Student: The target is an HPt domain-containing protein from Myxococcota: MSTTEESLFAQRAAAGALPYADLLAGRMAEIATALRDGRDQAALAALGDSTDDLEHFLRFLILIQDSVGERSPDQSLAVRDYHEHILGILEGLQPALGHADLVEVADTLEDDLAPSLRSYRDLDAAVQSALSPP

The starting minibinder is: SKSSKSLSKKERLLMSIQDKFENGEFKWKNLFDDDDDDEDEEDRKKKKKKIIEEALEKLMQVLKFLKKARKNL

Predicted complex (target, then binder):
């Protein structure tokens, strides 16, 4: 292992990543529900605050790619593809917000972002395995 | 900790992320609160526009940061 400290933090983060992604997905769906209910100010404020939470998750995906790739290049590519997929959804939110199309924002959060965050369950075991000691 | 040891930037980021995942709380603010504190439709439109702009600015800052971080890998 390159460094003991880096490996420990990466392993611990990876152990918490799936529950975190699931909670974040639930938050996105709740924001979408609030938008559909006409609670726009609260929902939009929550969306803005959630960008920090999304950033932490996406940074995790970036930071682990080299370490995962040392053990499993295929899994590192899967993590990269997953990260790029989520980033693309966030990029799609930009014009929706810029046009104040809150229906499109709610649809994106509920139909694209939340399910994509939940799909981390398909990567979790392989990521944790790749980050564990031999 | 009283330690004089320093961590690399990557180690600090991973430590912060681990802490966020294990112990962080999502700030559940105001989704269930009544946000009808503006009874005037014109005031409501102004607040909505401002909040949209703030959410957009935060999103754009995060996207810029993530794209830059990806390039450094």
């Amino acid at each position: 292992m390159s460094t003991t400290e880096e490996s420990l933090f990466a392993q611990r983060a990876a152990a918490g990543a799936l529950p975190y992604a699931d909670l974040l997905a639930g938050r996105m769906a709740e924001i979408a529900t609030a938008l559909r209910d006409g609670r726009d100010q609260a929902a939009l404020a929550a969306l803005g605050d959630s960008t920090d939470d999304l950033e932490h998750f996406l940074r995790f995906l970036i930071l682990i790619q080299d370490s995962v790739g040392e053990r499993s290049p295929d899994q590192s590519l899967a993590v990269r593809d997953y990260h790029e997929h989520i980033l693309g959804i966030l990029e799609g939110l930009q014009p929706a917000l810029g046009h104040a199309d809150l229906v499109e924002v709610a649809d994106t959060l509920e139909d694209d972002l939340a399910p994509s965050l939940r799909s981390y369950r398909d990567l979790d075991a392989a990521v944790q395995s790749a980050l564990s000691p031999p | 900790s009283k330690s004089s040891k320093s961590l690399s930037k990557k180690e600090r980021l991973l430590m912060s992320i681990q802490d966020k995942f294990e112990n962080g709380e999502f700030k559940w603010k105001n989704l269930f609160d009544d946000d009808d504190d503006d009874e005037d439709e014109e005031d409501r439109k102004k607040k909505k526009k401002k909040i949209i702009e703030e959410a957009l600015e935060k999103l754009m800052q995060v996207l810029k940061f993530l794209k830059k971080a990806r390039k450094n890998l």

How does it sit?

Tutor: Its first helix lies along target Phe9, Ala13, Tyr20 and Phe60, a loop passes target Arg27, and its second helix runs from target Gln41 toward Leu87. All structures and outcomes here are computed from models of the interface, not measured.

Student: What does binder Glu11→Asp do? The glutamate touches target Glu5 and Glu6.

Tutor: It is predicted to be harmless, and the baseline stays. Aspartate sits near target Glu6, keeping an acid among acids.

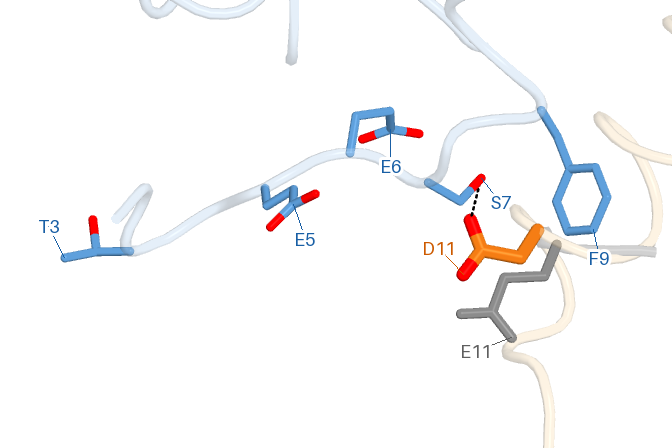
Glu11→Asp near target Glu5 and Glu6, with the old side chain gray, the new orange and target residues blue. Only one of the repeated predictions is pictured each time, with dashes for its possible hydrogen bonds; only those that persist from model to model count as bonds in the text.

Student: And binder Leu14→Ser, where leucine rests against target Ala10 and Leu63?

Tutor: That ranks far worse, with no reliable placement. Small, polar serine probably leaves this hydrophobic patch uncovered.

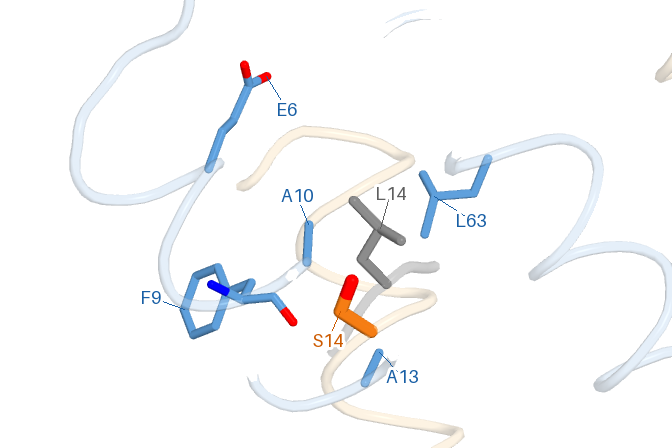
Leu14→Ser near target Ala10 and Leu63.

Student: What about Phe21→His/Leu59→Lys? The phenylalanine nestles among target Ala13, Ala17, Tyr20, His56, Phe57 and Phe60; the leucine meets target Thr51, Leu93 and Gln94.

Tutor: It is predicted to weaken binding greatly, and its position becomes uncertain. Both changes put polar groups against largely nonpolar surfaces, so either could be responsible.

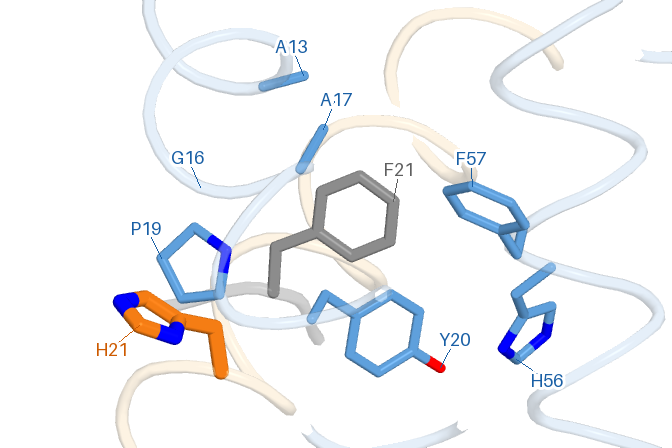
Phe21→His near target Tyr20, His56 and Phe57.

Student: Binder Lys20 forms salt bridges with target Asp52 and Asp53. How does Lys20→Glu fare?

Tutor: It underperforms in silico. Glutamate hydrogen-bonds to target Tyr20, but loses the bridges and sits near target Asp53, probably trading attraction for repulsion.

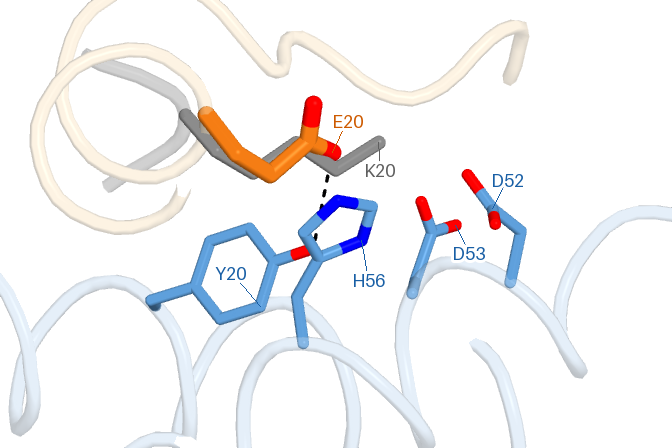
Lys20→Glu near target Tyr20, Asp52 and Asp53.

Student: And Leu7→Val/Ile17→Phe? The leucine touches target Phe9, the isoleucine target Arg59 and Phe60.

Tutor: The pair ranks worse, without a dependable pose. Valine may fall short, or phenylalanine may crowd its site.

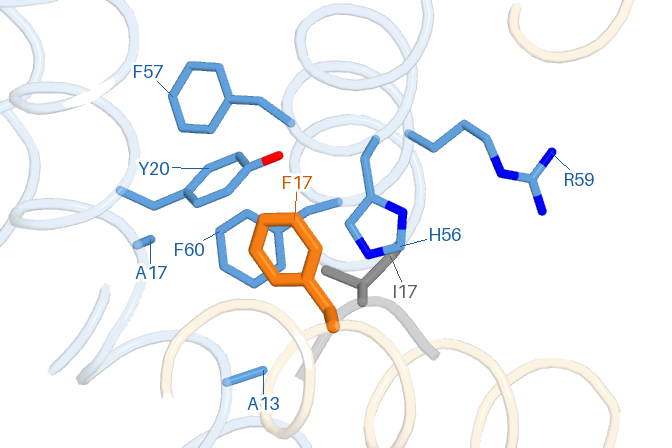
Ile17→Phe near target Arg59 and Phe60.

Student: What of Leu31→Val/Leu56→Phe? Binder Leu31 contacts target Glu30, Ile31, Ala43 and Ala46, and binder Leu56 meets target Gln94 and Leu97.

Tutor: This is expected to reduce affinity. The docking is uncertain, so contacts cannot explain why.

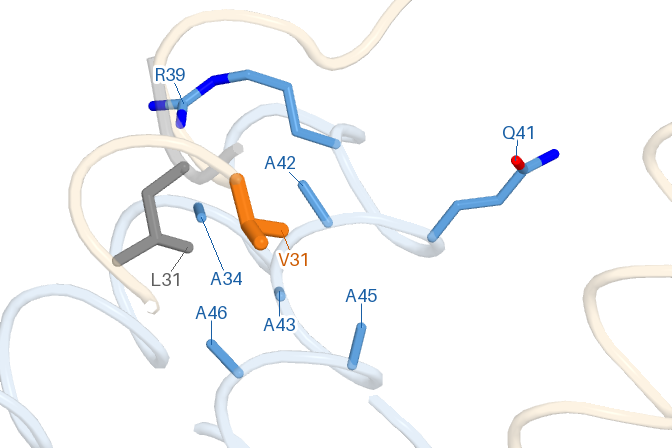
Leu31→Val, overlaid on the earlier pose, near target Ala43 and Ala46.

Student: How about Ile17→Glu/Phe26→Leu? The isoleucine lies against target Arg59 and Phe60, the phenylalanine against target Tyr20, Leu23 and Asp53.

Tutor: It underperforms badly in silico, with no trustworthy pose. Burying a charge beside target Phe60 could be costly, as could losing the binder's ring.

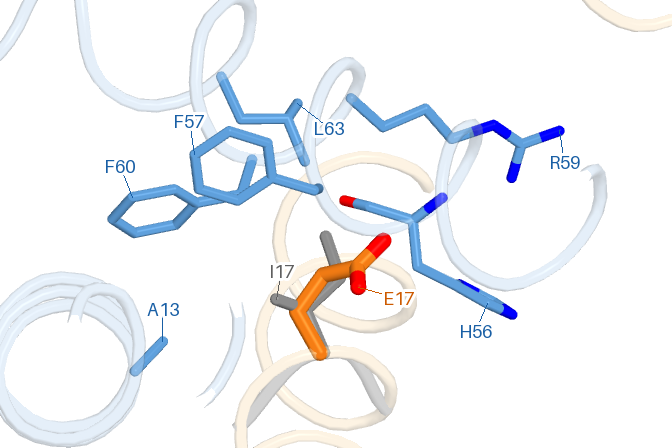
Ile17→Glu near target Arg59 and Phe60.

Student: And Lys48→Ile/Ile51→Thr? The lysine has a salt bridge to target Asp40; the isoleucine touches target Gln41, Leu44 and Ala45.

Tutor: This ranks better and becomes the baseline. Binder Ile48 still touches target Asp40, without the bridge, and binder Thr51 keeps the same neighbors. Threonine may suit this partly polar spot, but the contacts don't clearly explain the gain.

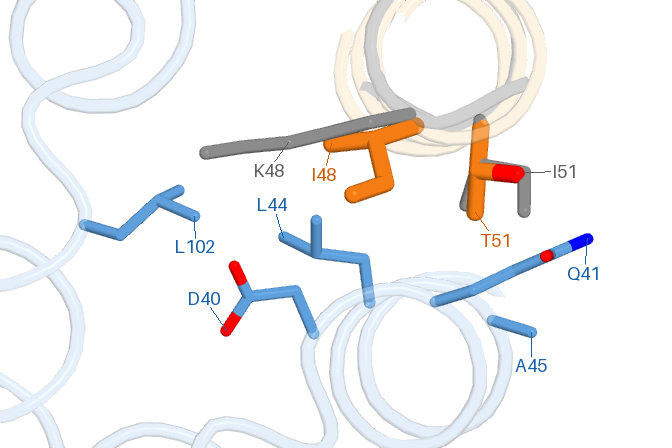
Lys48→Ile/Ile51→Thr near target Asp40, Gln41 and Leu44.

Student: What about Ile17→Val/Leu63→Lys? Binder Ile17 meets target Arg59 and Phe60, and binder Leu63 lies on target Leu90 and Glu91.

Tutor: It is predicted to be very harmful, and no convincing pose emerges. Either change may sacrifice hydrophobic packing, even though lysine might seem to suit target Glu91.

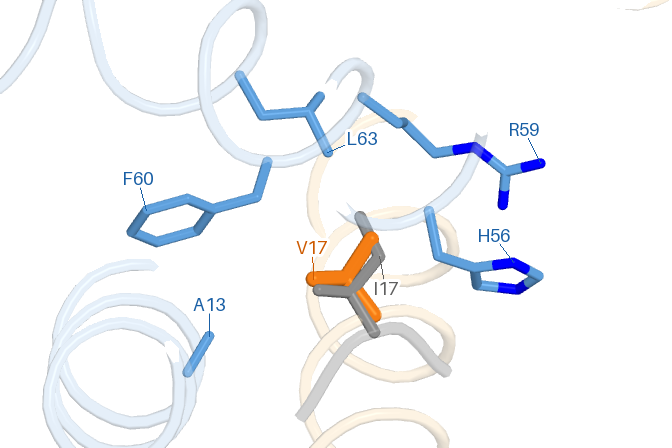
Ile17→Val near target Arg59 and Phe60.

Student: And Lys29→Gln/Thr51→Phe? The lysine pairs with target Asp49; the threonine touches target Gln41, Leu44 and Ala45.

Tutor: It ranks about level, so the baseline stays. Glutamine hydrogen-bonds to target Asp49 and Arg27, while phenylalanine keeps threonine's neighbors. Both sites may be tolerant, or the effects may cancel.

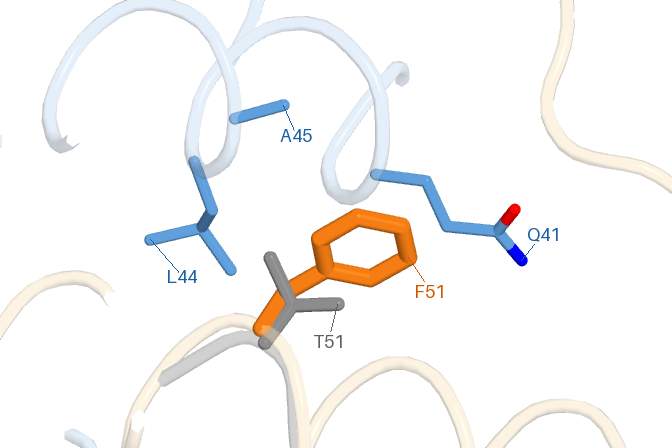
Thr51→Phe near target Gln41, Leu44 and Ala45.

Student: Binder Asp33 only grazes target Arg39. What does Asp33→Ser do?

Tutor: Predicted affinity is essentially unchanged, and the change isn't kept. Serine just brushes target Ala42, so this loop position probably contributes little.

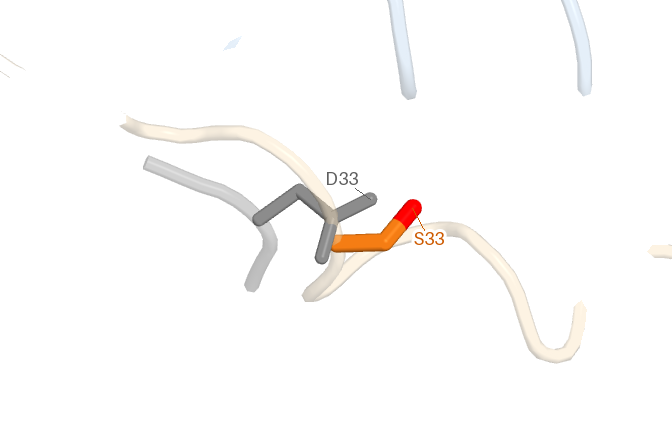
Asp33→Ser, with no target residue close enough to draw.

Student: And binder Gln18→Ala, where glutamine rests on target Arg12 and Ala13?

Tutor: That is predicted to strengthen binding and joins the baseline. Alanine keeps both neighbors, binder Asp19 gains a salt bridge to target Arg12, and binder Thr51 hydrogen-bonds to target Gln41. The smaller side chain may let the helix settle more snugly.

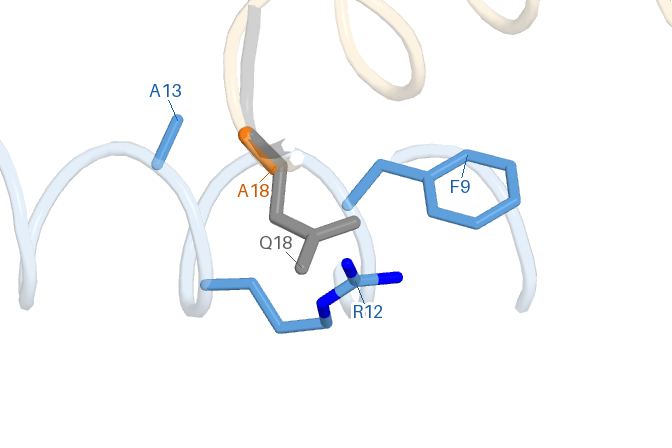
Gln18→Ala near target Arg12 and Ala13.

Student: What about Ala55→Gly/Leu59→Arg? The alanine skims target Leu44, Gly48 and Leu97; the leucine sits against target Leu93 and Gln94.

Tutor: It ranks far worse. Arginine leaves those partners and hydrogen-bonds to the backbone of target Leu97 and Gly98, while glycine makes scant contact. Lost hydrophobic packing would fit the earlier design with lysine here, though glycine may also loosen the helix.

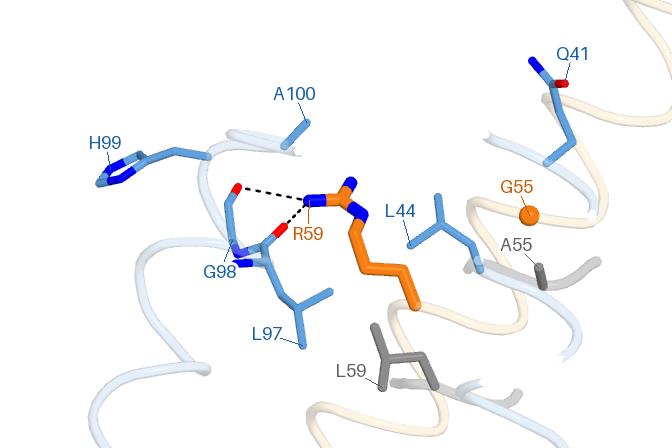
Ala55→Gly/Leu59→Arg near target Leu44, Leu97 and Gly98, with the old binder overlaid on the new pose.

Student: And Trp28→Lys/Phe65→Asn? The tryptophan leans on target Arg27; the phenylalanine hardly reaches target Glu55 and Arg59.

Tutor: The pair outperforms the baseline in silico and replaces it. Lysine has no consistent partner, while asparagine hydrogen-bonds to target Glu55. That bond may help, as may shedding exposed aromatic bulk, but the credit can't be divided.

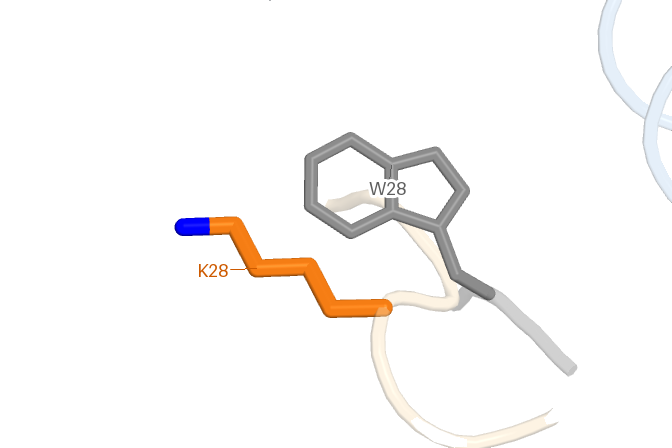
Trp28→Lys, with the old binder overlaid on the new pose and no target residue close enough to draw.

Student: How does binder Leu56→Tyr fare, with leucine touching target Gln94 and Leu97?

Tutor: It is predicted to be harmless, but isn't carried forward. Tyrosine keeps those contacts and reaches target Gly98, suggesting room for a ring. That hints that Leu31→Val mattered in the earlier pair, though the ring and baseline differ.

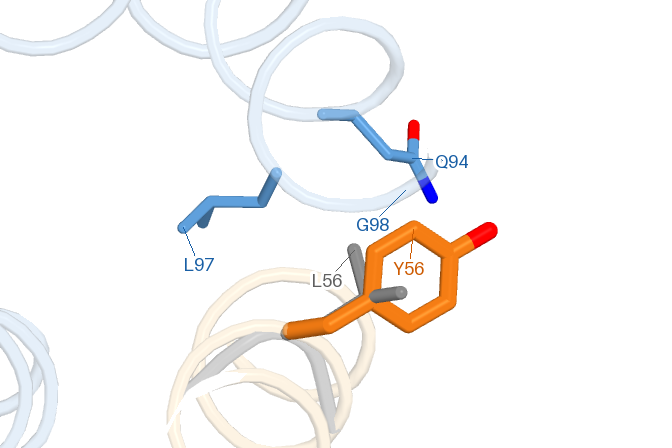
Leu56→Tyr near target Gln94, Leu97 and Gly98.

Student: And binder Asp35→Lys? The aspartate has no lasting target contact in this baseline.

Tutor: It ranks about the same, and the baseline stays. Lysine finds no regular partner either, which probably explains why reversing the charge matters little.

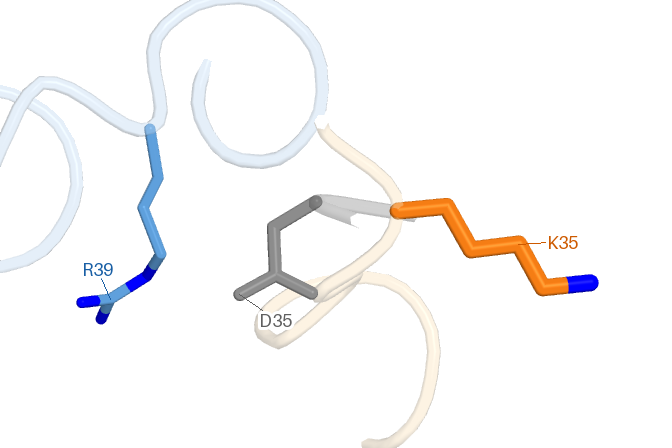
Asp35→Lys near target Arg39.

Student: Which design is best overall?

Tutor: The one carrying Gln18→Ala/Trp28→Lys/Lys48→Ile/Ile51→Thr/Phe65→Asn. It ranks far better than the start and has a confidently predicted interface: SKSSKSLSKKERLLMSIADKFENGEFKKKNLFDDDDDDEDEEDRKKKIKKTIEEALEKLMQVLKNLKKARKNL

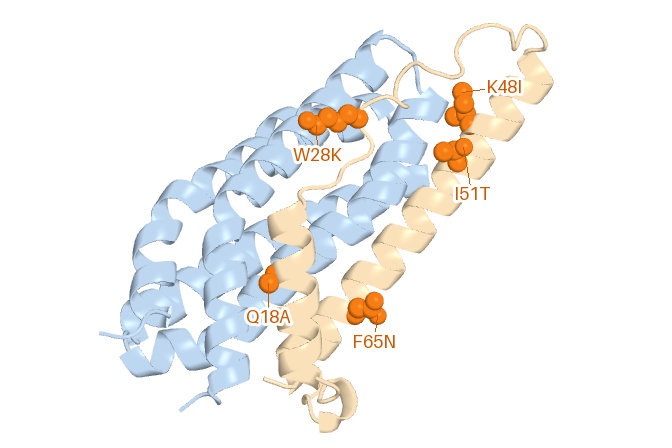
The final complex, with the target pale blue, the binder pale orange and the changed side chains as orange spheres.

Student: So what does this target want from a binder?

Tutor: The predictions favor hydrophobic packing from both helices. Binder Leu14, covering target Ala10 and Leu63, has the clearest support. Binder Ile17 and Phe21 near target Phe60, Phe26 near target Tyr20, Leu59 near target Leu93, and Leu63 near target Leu90 also look worth keeping, although their evidence comes only from paired changes.

Around that core, they favor a positive binder residue 20 facing target Asp52 and Asp53, and a small residue 18 against target Arg12 and Ala13. Asparagine at binder position 65, bonding to target Glu55, belongs to a favored pair, as do Ile48 and Thr51 beside target Asp40 and Gln41. Binder positions 11, 33, 35 and 56 tolerate the changes tried. The predictions argue against small polar or charged side chains on the hydrophobic patches, and against an acid facing the target's aspartates from position 20.